Editing a minibinder against the Streptomyces small neutral protease

The surface this binder covers is a cleft in the extracellular small neutral protease of Streptomyces, with an exposed strand along one side, a histidine-bearing helix beneath, and loops around the rim. Everything here is computed, structures and binding effects alike, and none of the binders has been made or tested.

Target sequence: TVTVTYDPSNAPSFQQEIANAAQIWNSSVRNVQLRAGGNADFSYYEGNDSRGSYAQTDGHGRGYIFLDYQQNQQYDSTRVTAHETGHVLGLPDHYQGPCSELMSGGGPGPSCTNPYPNAQERSRVNALWANG

Starting minibinder, 90 residues: RRVSDAALRRAYREFEREWRARPGGAASATPRRPLTPEELRLLNEISEALAERPGEPVVYSFPQPGRPPFPFAYVADFLAELRRRLAPLR

Predicted complex (target, then binder):
């Protein structure tokens, strides 16, 4: 199991959502675990951006996540946060995917509040992290 | 029939560089029409290809109707150009 450290301190408005997203991923996958800490592998930030929330990442634990205030008010904020964290863990977007897929994001609409990866998404992250 | 991941990544990066160099390249960010199933399939192929590239950071968005699927302000023109560049590879 590989530990990836994240720094939540630059997203003070989203501390609960970040903690929830980390717990969701930690309970969903075995080969990688997220831990809060300084000098981190990736960081969360917040603010206003007309592009919405995004992740800039190598797909293997490094980078950063930007959490947009308006989008996180319109969509379930824990789902937005867990989705962006999924990119850091290596998952691609799935446009037109259903609410049952975390990586479909906001495509199912704002009534979709599911913040959990499905079985295929969990298996893919485990495979991506199987060798470190 | 699918385009190879390497061809898709190359076409994406070539278009991105050219588009960013254009004056006003961000002006066509909002799609003027719903994306077709084929355009959405192409977006999924792009997302898969970007997710498998080693070593270079990629920017991913939160998929949302009416918002660009990448951090580009020119999503409609981007998809049209990618389709045109990838057509010979099919």
């Amino acid at each position: 199991t590989v530990t990836v450290t994240y720094d939540p301190s630059n997203a003070p408005s989203f501390q609960q959502e970040i903690a929830n997203a980390a717990q969701i991923w930690n309970s969903s996958v075995r080969n990688v675990q997220l831990r809060a800490g300084g000098n981190a592998d990736f960081s969360y930030y917040e603010g206003n951006d007309s592009r919405g929330s995004y992740a800039q990442t190598d797909g293997h634990g490094r980078g950063y996540i930007f959490l947009d205030y308006q989008q996180n008010q319109q969509y379930d904020s824990t789902r937005v946060t867990a989705h962006e964290t999924g990119h850091v863990l290596g998952l691609p977007d799935h446009y037109q995917g259903p609410c049952s897929e975390l990586m479909s994001g906001g495509g199912p609409g704002p009534s979709c509040t599911n913040p959990y990866p499905n079985a295929q998404e969990r298996s893919r992250v485990n495979a991506l992290w199987a060798n470190g | 029939r699918r385009v190879s991941d390497a061809a898709l990544r190359r076409a994406y990066r070539e278009f991105e560089r050219e588009w960013r160099a254009r004056p006003g390249g961000a002006a066509s960010a909002t799609p003027r029409r719903p994306l077709t199933p084929e355009e959405l399939r192409l977006l999924n192929e792009i997302s898969e290809a970007l997710a498998e590239r080693p070593g270079e950071p990629v920017v991913y968005s939160f998929p949302q109707p009416g918002r660009p699927p990448f951090p580009f302000a020119y999503v409609a023109d981007f998809l049209a150009e990618l389709r045109r560049r990838l057509a010979p590879l099919r």

The binder's second helix lies against the target loop from P92 to Q96. Its first strand pairs with the target backbone at A55 and T57, then leads into a loop that sets binder F62 and P63 beside target H83. Each round edits the template, meaning the best design so far.

Round 1 tries L40P/Q64M, and the modelled interaction stays about the same. Binder P40, in the second helix, still touches target Q96, as the leucine did. In the loop, methionine keeps the contact with target Y75 but cannot make the glutamine's hydrogen bond to target Q71. That bond may be worth little, though the paired edit could mask its loss. The template is unchanged.

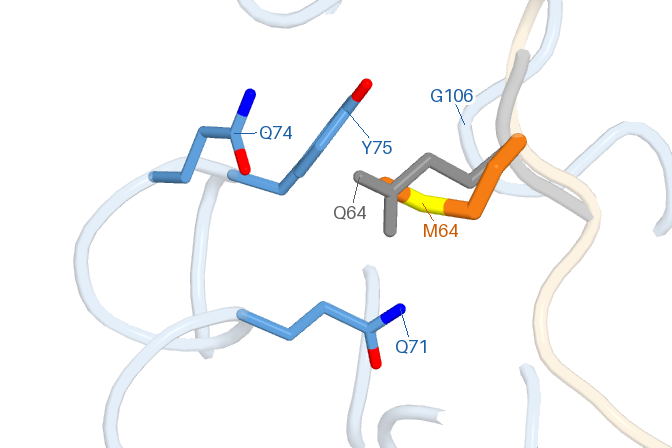
Q64M beside target Q71, Q74 and Y75, with the old side chain in gray, the new one in orange and target residues in blue. Each close-up shows one of several predicted models, with close polar atoms joined by dashes; some don't hold up in repeat predictions, and the text doesn't count them.

Round 2, F62M/R67H, also leaves predicted binding roughly level. Binder F62 sits among target Q71, Y75, V80, H83, G105 and G106. Methionine, flexible and hydrophobic, keeps much of that packing but loses Y75, G106 and the backbone hydrogen bond to target E84. Histidine gives up the hold that binder R67 has on target S50 to G52, and binder S61 loses its backbone bonds to the target histidines. The contacts don't explain why this costs so little. Neither edit is kept.

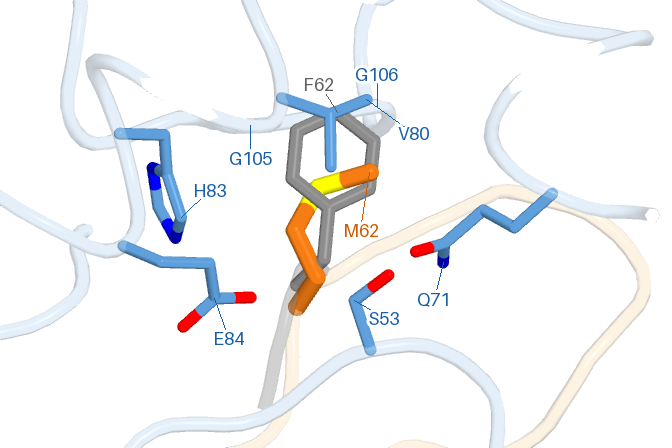
F62M among target S53, Q71, V80, H83 and E84.

Round 3 makes V59P/F62R, which is expected to be a far weaker binder. The variant has no reliable placement on the target, so there are no new contacts to read. Binder V59 rests on target Y54 and Q56, and proline could distort its strand, while arginine brings a long, charged side chain into the snug site of F62. Either could be responsible, and both are dropped.

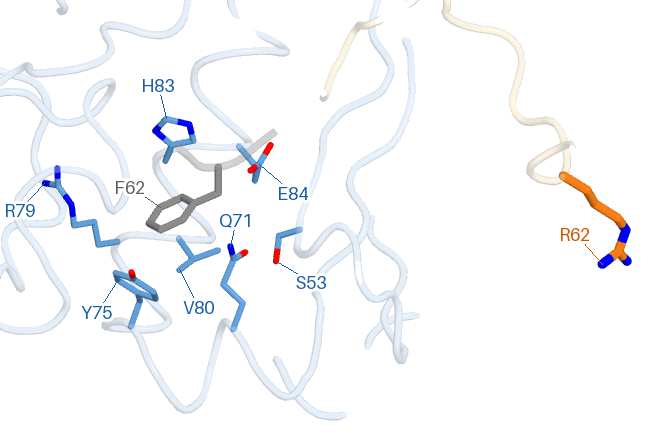
F62R, with the variant overlaid on the earlier design's pose, near target Q71, Y75, R79, V80, H83 and E84.

In round 4 the edit is L40Y, and the modelled interaction gets stronger. The leucine reaches only target Q96, whereas tyrosine lies against both Q96 and Y95. A broad aromatic ring probably covers this part of the rim better. Y40 joins the template.

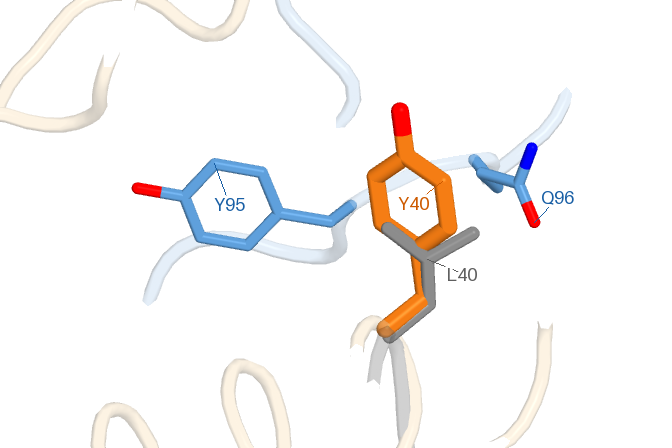
L40Y next to target Y95 and Q96.

Round 5 brings F62D/F70I, and predicted binding weakens. Aspartate hydrogen-bonds to target Q71, H83 and the G106 backbone, but gives up most of the ring's packing and puts a negative charge near target E84. Repulsion is a plausible cause. However, isoleucine also loses the contact of binder loop residue F70 with target R51, so the blame can't be assigned. Both edits are discarded.

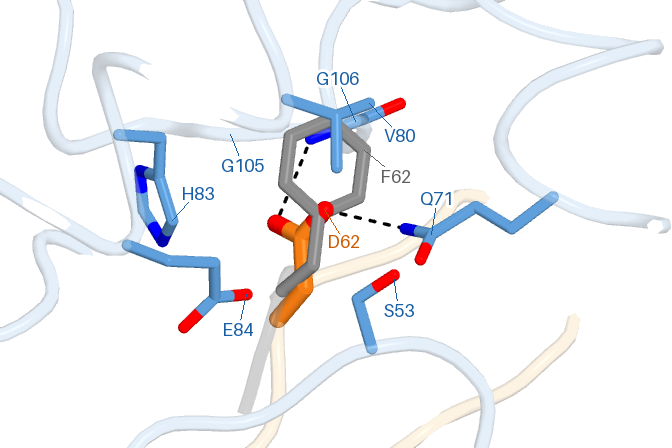
F62D among target Q71, V80, H83, E84 and G106.

Round 6 tests F62N alone, with no real change in the modelled interaction. Asparagine keeps the backbone pairing with target S53 and hydrogen-bonds to target Q71, E84 and the G106 backbone, apparently making up for lost packing on target Y75 and V80. So the site can take a neutral polar residue. Since asparagine is about the size of aspartate, this also fits a charge penalty in round 5. The template keeps F62.

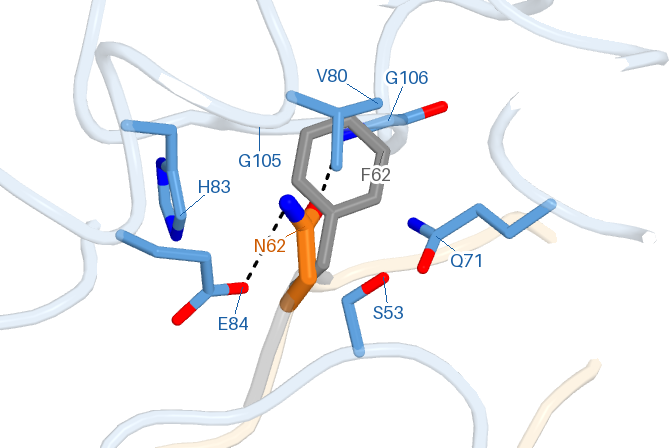
F62N among target S53, Q71, H83, E84 and G106.

With N44D/R53E, round 7 gives what is expected to be a weaker binder. In the second helix, aspartate keeps the asparagine's contacts with target H94 and Y95. Binder R53, in the following loop, only grazes target D58, and glutamate has no lasting contact. Binder S61 and P63 lose backbone bonds to target H87 and G107, respectively. Both edits make the binder more negative near target D58 and D93, which may be the trouble. Neither stays.

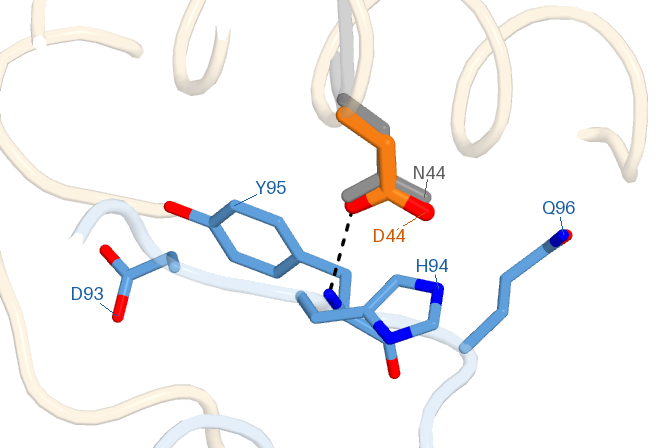
N44D beside target D93, H94, Y95 and Q96.

Round 8 is L43A/V58A, and the modelled interaction strengthens. Binder A43 still touches target Y95 from the helix, and binder A58 retains the strand's backbone pairing with target T57. Binder S61 gains a backbone hydrogen bond to target D93. The smaller side chains may let the binder settle better, though their effects can't be separated. Both are carried forward.

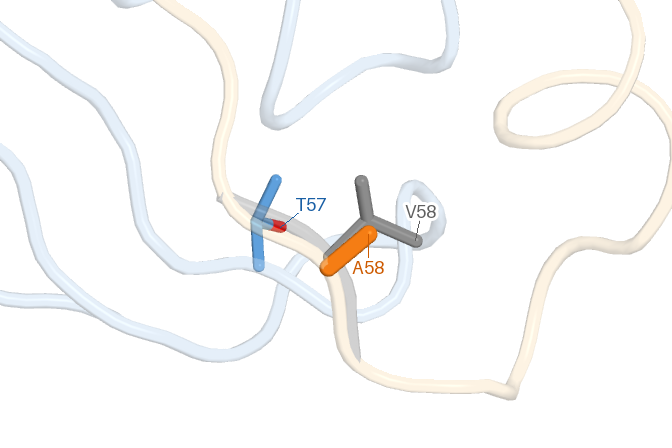
V58A beside target T57.

P57S, in round 9, makes little difference to predicted binding. This loop position comes just before the binder's strand. Proline brushes target T57 and D58, and serine adds only a glancing contact with target Q56, so neither seems to contribute much. Proline stays.

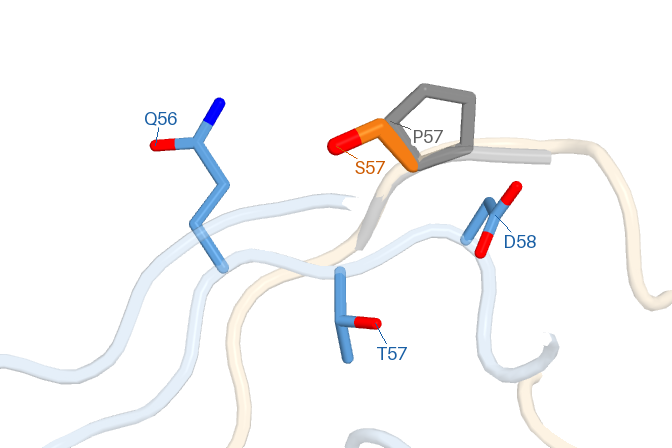
P57S near target Q56, T57 and D58.

Round 10 combines D5P/Y74L, and the result is expected to be a stronger binder. Neither position, one in the first helix and one in a loop, holds a steady target contact before or after, so the contacts don't explain the gain. An effect on the binder's own fold is possible. Both edits enter the template.

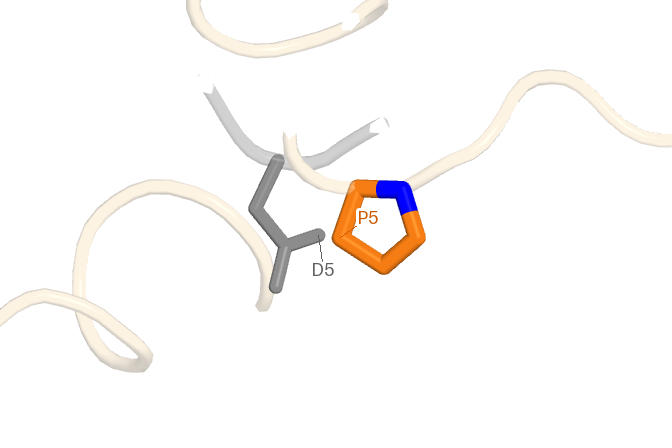
D5P, with no target residue close enough to be drawn.

Round 11 tries S47D/G55P, and the modelled interaction gets far weaker. Binder S47, in the second helix, hydrogen-bonds to the backbone of target D93. Aspartate keeps that bond but places like charges side by side. In the binder's loop, G55 bonds backbone to backbone with target D58, and proline, which is rigid and has no amide hydrogen, loses the link. Either could hurt, and the template stands.

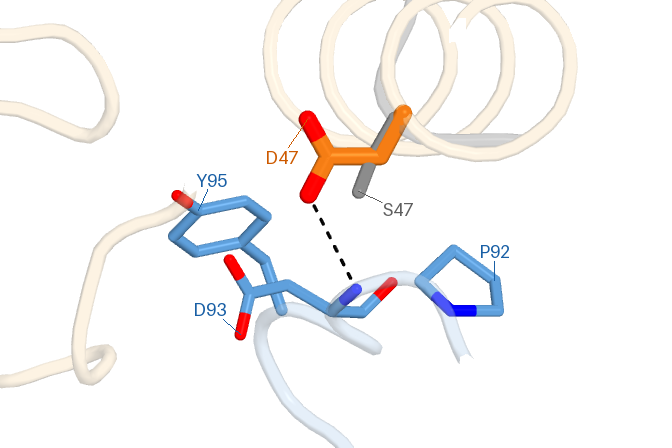
S47D next to target P92, D93 and Y95.

For round 12 the edits are F15L/F72L, and predicted binding improves. Binder position 15, in the first helix, stays clear of the target, and loop position 72 loses its faint touch on target R51. Elsewhere, binder F62 gains a backbone bond to target Q71 and packing on target R79, while binder S61 loses bonds to target D93 and Y95. This suggests an indirect shift in how the loop sits, which can't be credited to either edit alone. Both are kept.

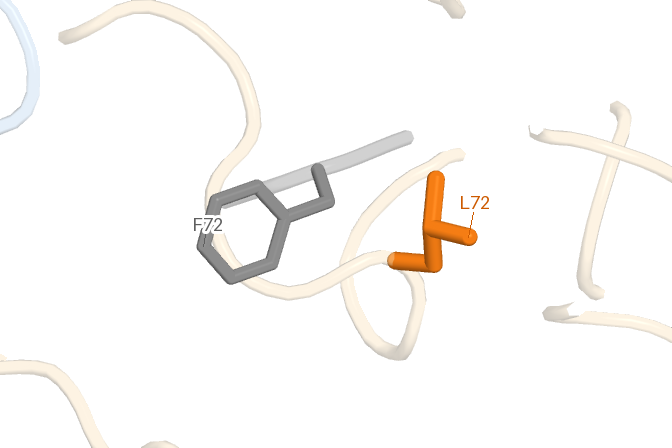
F72L, with the old binder overlaid on the new pose and no target residue near enough to show.

Round 13 makes A51L, and the modelled interaction gets weaker. Alanine, in the binder's second helix, sits against target P92, and leucine extends to target G90 and L91 as well. Meanwhile binder F62 loses its backbone bond to target Q71 and its contact with R79. Extra bulk here may nudge the binder out of its better seating, so more local contact need not help. Alanine remains.

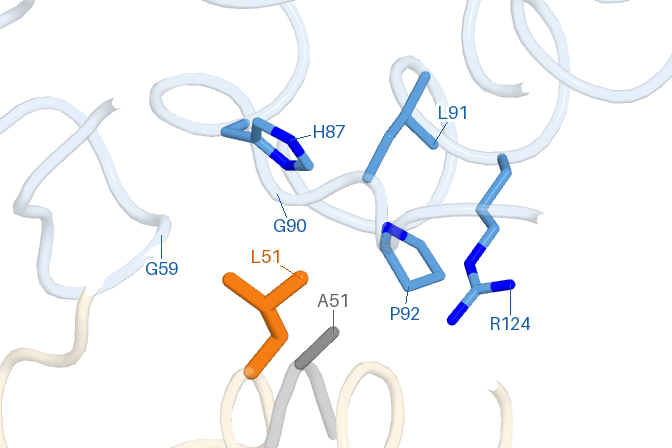
A51L near target H87, G90, L91, P92 and R124.

Round 14, F70A/L74I, is expected to produce a weaker binder. In the current template, binder F70 rests on target R51 and Y54, and binder L74 now reaches target Y95. Alanine merely skims Y95, isoleucine has no steady contact, and binder G55 loses its bond to target D58. Lost packing is a likely cause. This is the second predicted loss involving F70, but both came with another edit. Neither change is adopted.

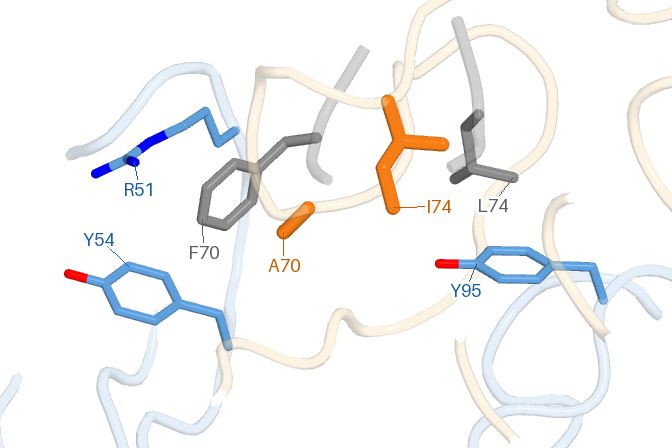
F70A and L74I with target R51, Y54 and Y95.

G55R goes in alone in round 15 and weakens the modelled interaction. Arginine might look like a partner for target D58, but it forms no lasting contact, and the glycine's backbone bond disappears. Since proline loses the same bond, the loop probably needs a backbone shape that glycine adopts most easily. G55 stays.

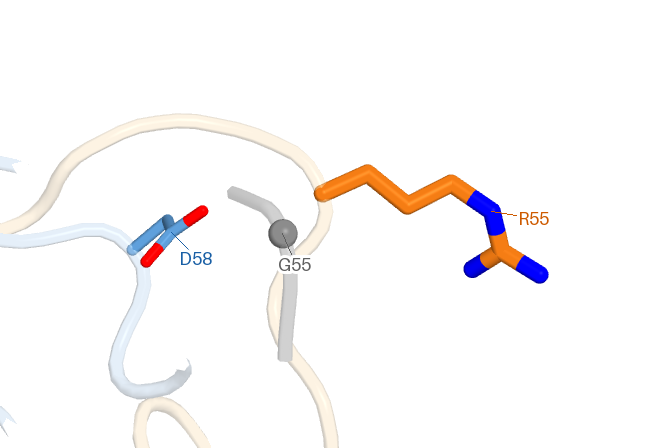
G55R beside target D58.

In round 16, S47K is expected to make a much weaker binder. Serine has its hydrogen bond to the target D93 backbone, while the lysine variant finds no dependable pose. A charge opposite to that of D93 is evidently not enough. Together with round 11, this suggests a tight spot that suits a small, neutral side chain. Serine is retained.

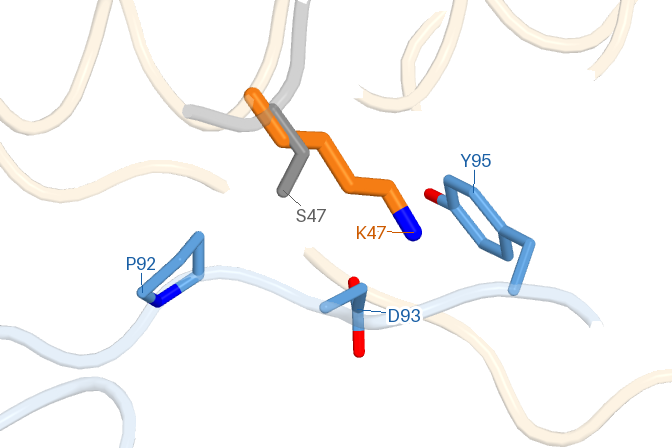
S47K, with the variant overlaid on the earlier design's pose, near target P92, D93 and Y95.

Round 17 tests E52A, and the modelled interaction gets stronger. Neither residue holds a steady target contact from this position in the second helix. Binder E48 gains packing on target P92, but that also happens in rounds 13 to 15, so it is a poor explanation. Alanine may stabilize the helix, or shedding a negative charge may help. The edit is kept.

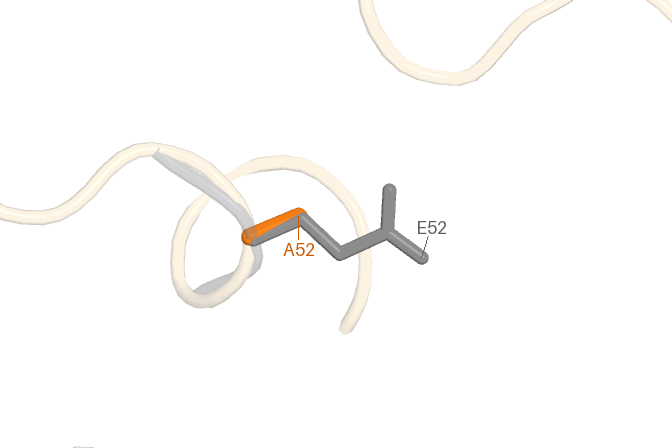
E52A, with no target residue within drawing range.

The best design overall carries D5P/F15L/L40Y/L43A/E52A/V58A/F72L/Y74L. It has a confidently predicted interface and is expected to be a far stronger binder than the start.

Final sequence: RRVSPAALRRAYRELEREWRARPGGAASATPRRPLTPEEYRLANEISEALAARPGEPAVYSFPQPGRPPFPLALVADFLAELRRRLAPLR

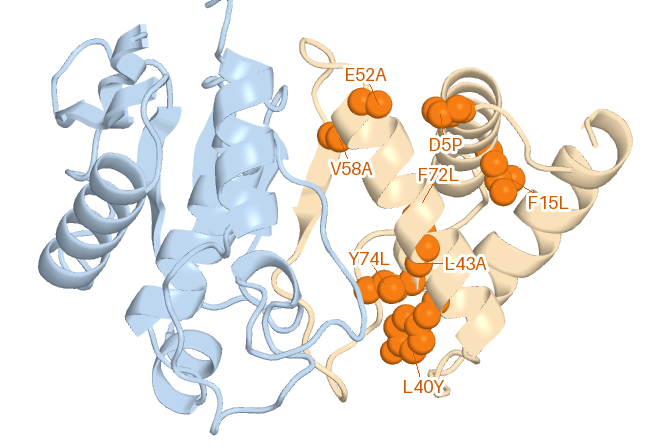
The whole final complex, with the target in pale blue, the binder in pale orange and side chains that differ from the start as orange spheres.

Against this target, the predictions favor a binder that pairs its backbone along the cleft: G55 with target D58, A58 with target T57, Y60 with target A55, and F62 with target S53. Binder S61 and P63 add backbone bonds around the target histidines and G106/G107, though neither was varied. Binder position 62 suits an uncharged residue. Phenylalanine packs widely, asparagine does about as well, and methionine is tolerated in a paired edit.

On the rim, the predictions favor tyrosine at binder position 40 over target Y95 and Q96, and small residues at 47 and 51, facing target D93 and P92. Alanine suits 52 and, as a pair, 43 and 58. Binder N44 against target H94 and Y95, E48 in its salt bridge with target R124, and F70 on target R51 and Y54 look worth keeping, on less direct evidence. The things to avoid are replacing G55, adding bulk at 47 or 51, and, judging from paired edits, proline in the binder's strand, a charge at 62, or new acidic residues near target D58, E84 and D93.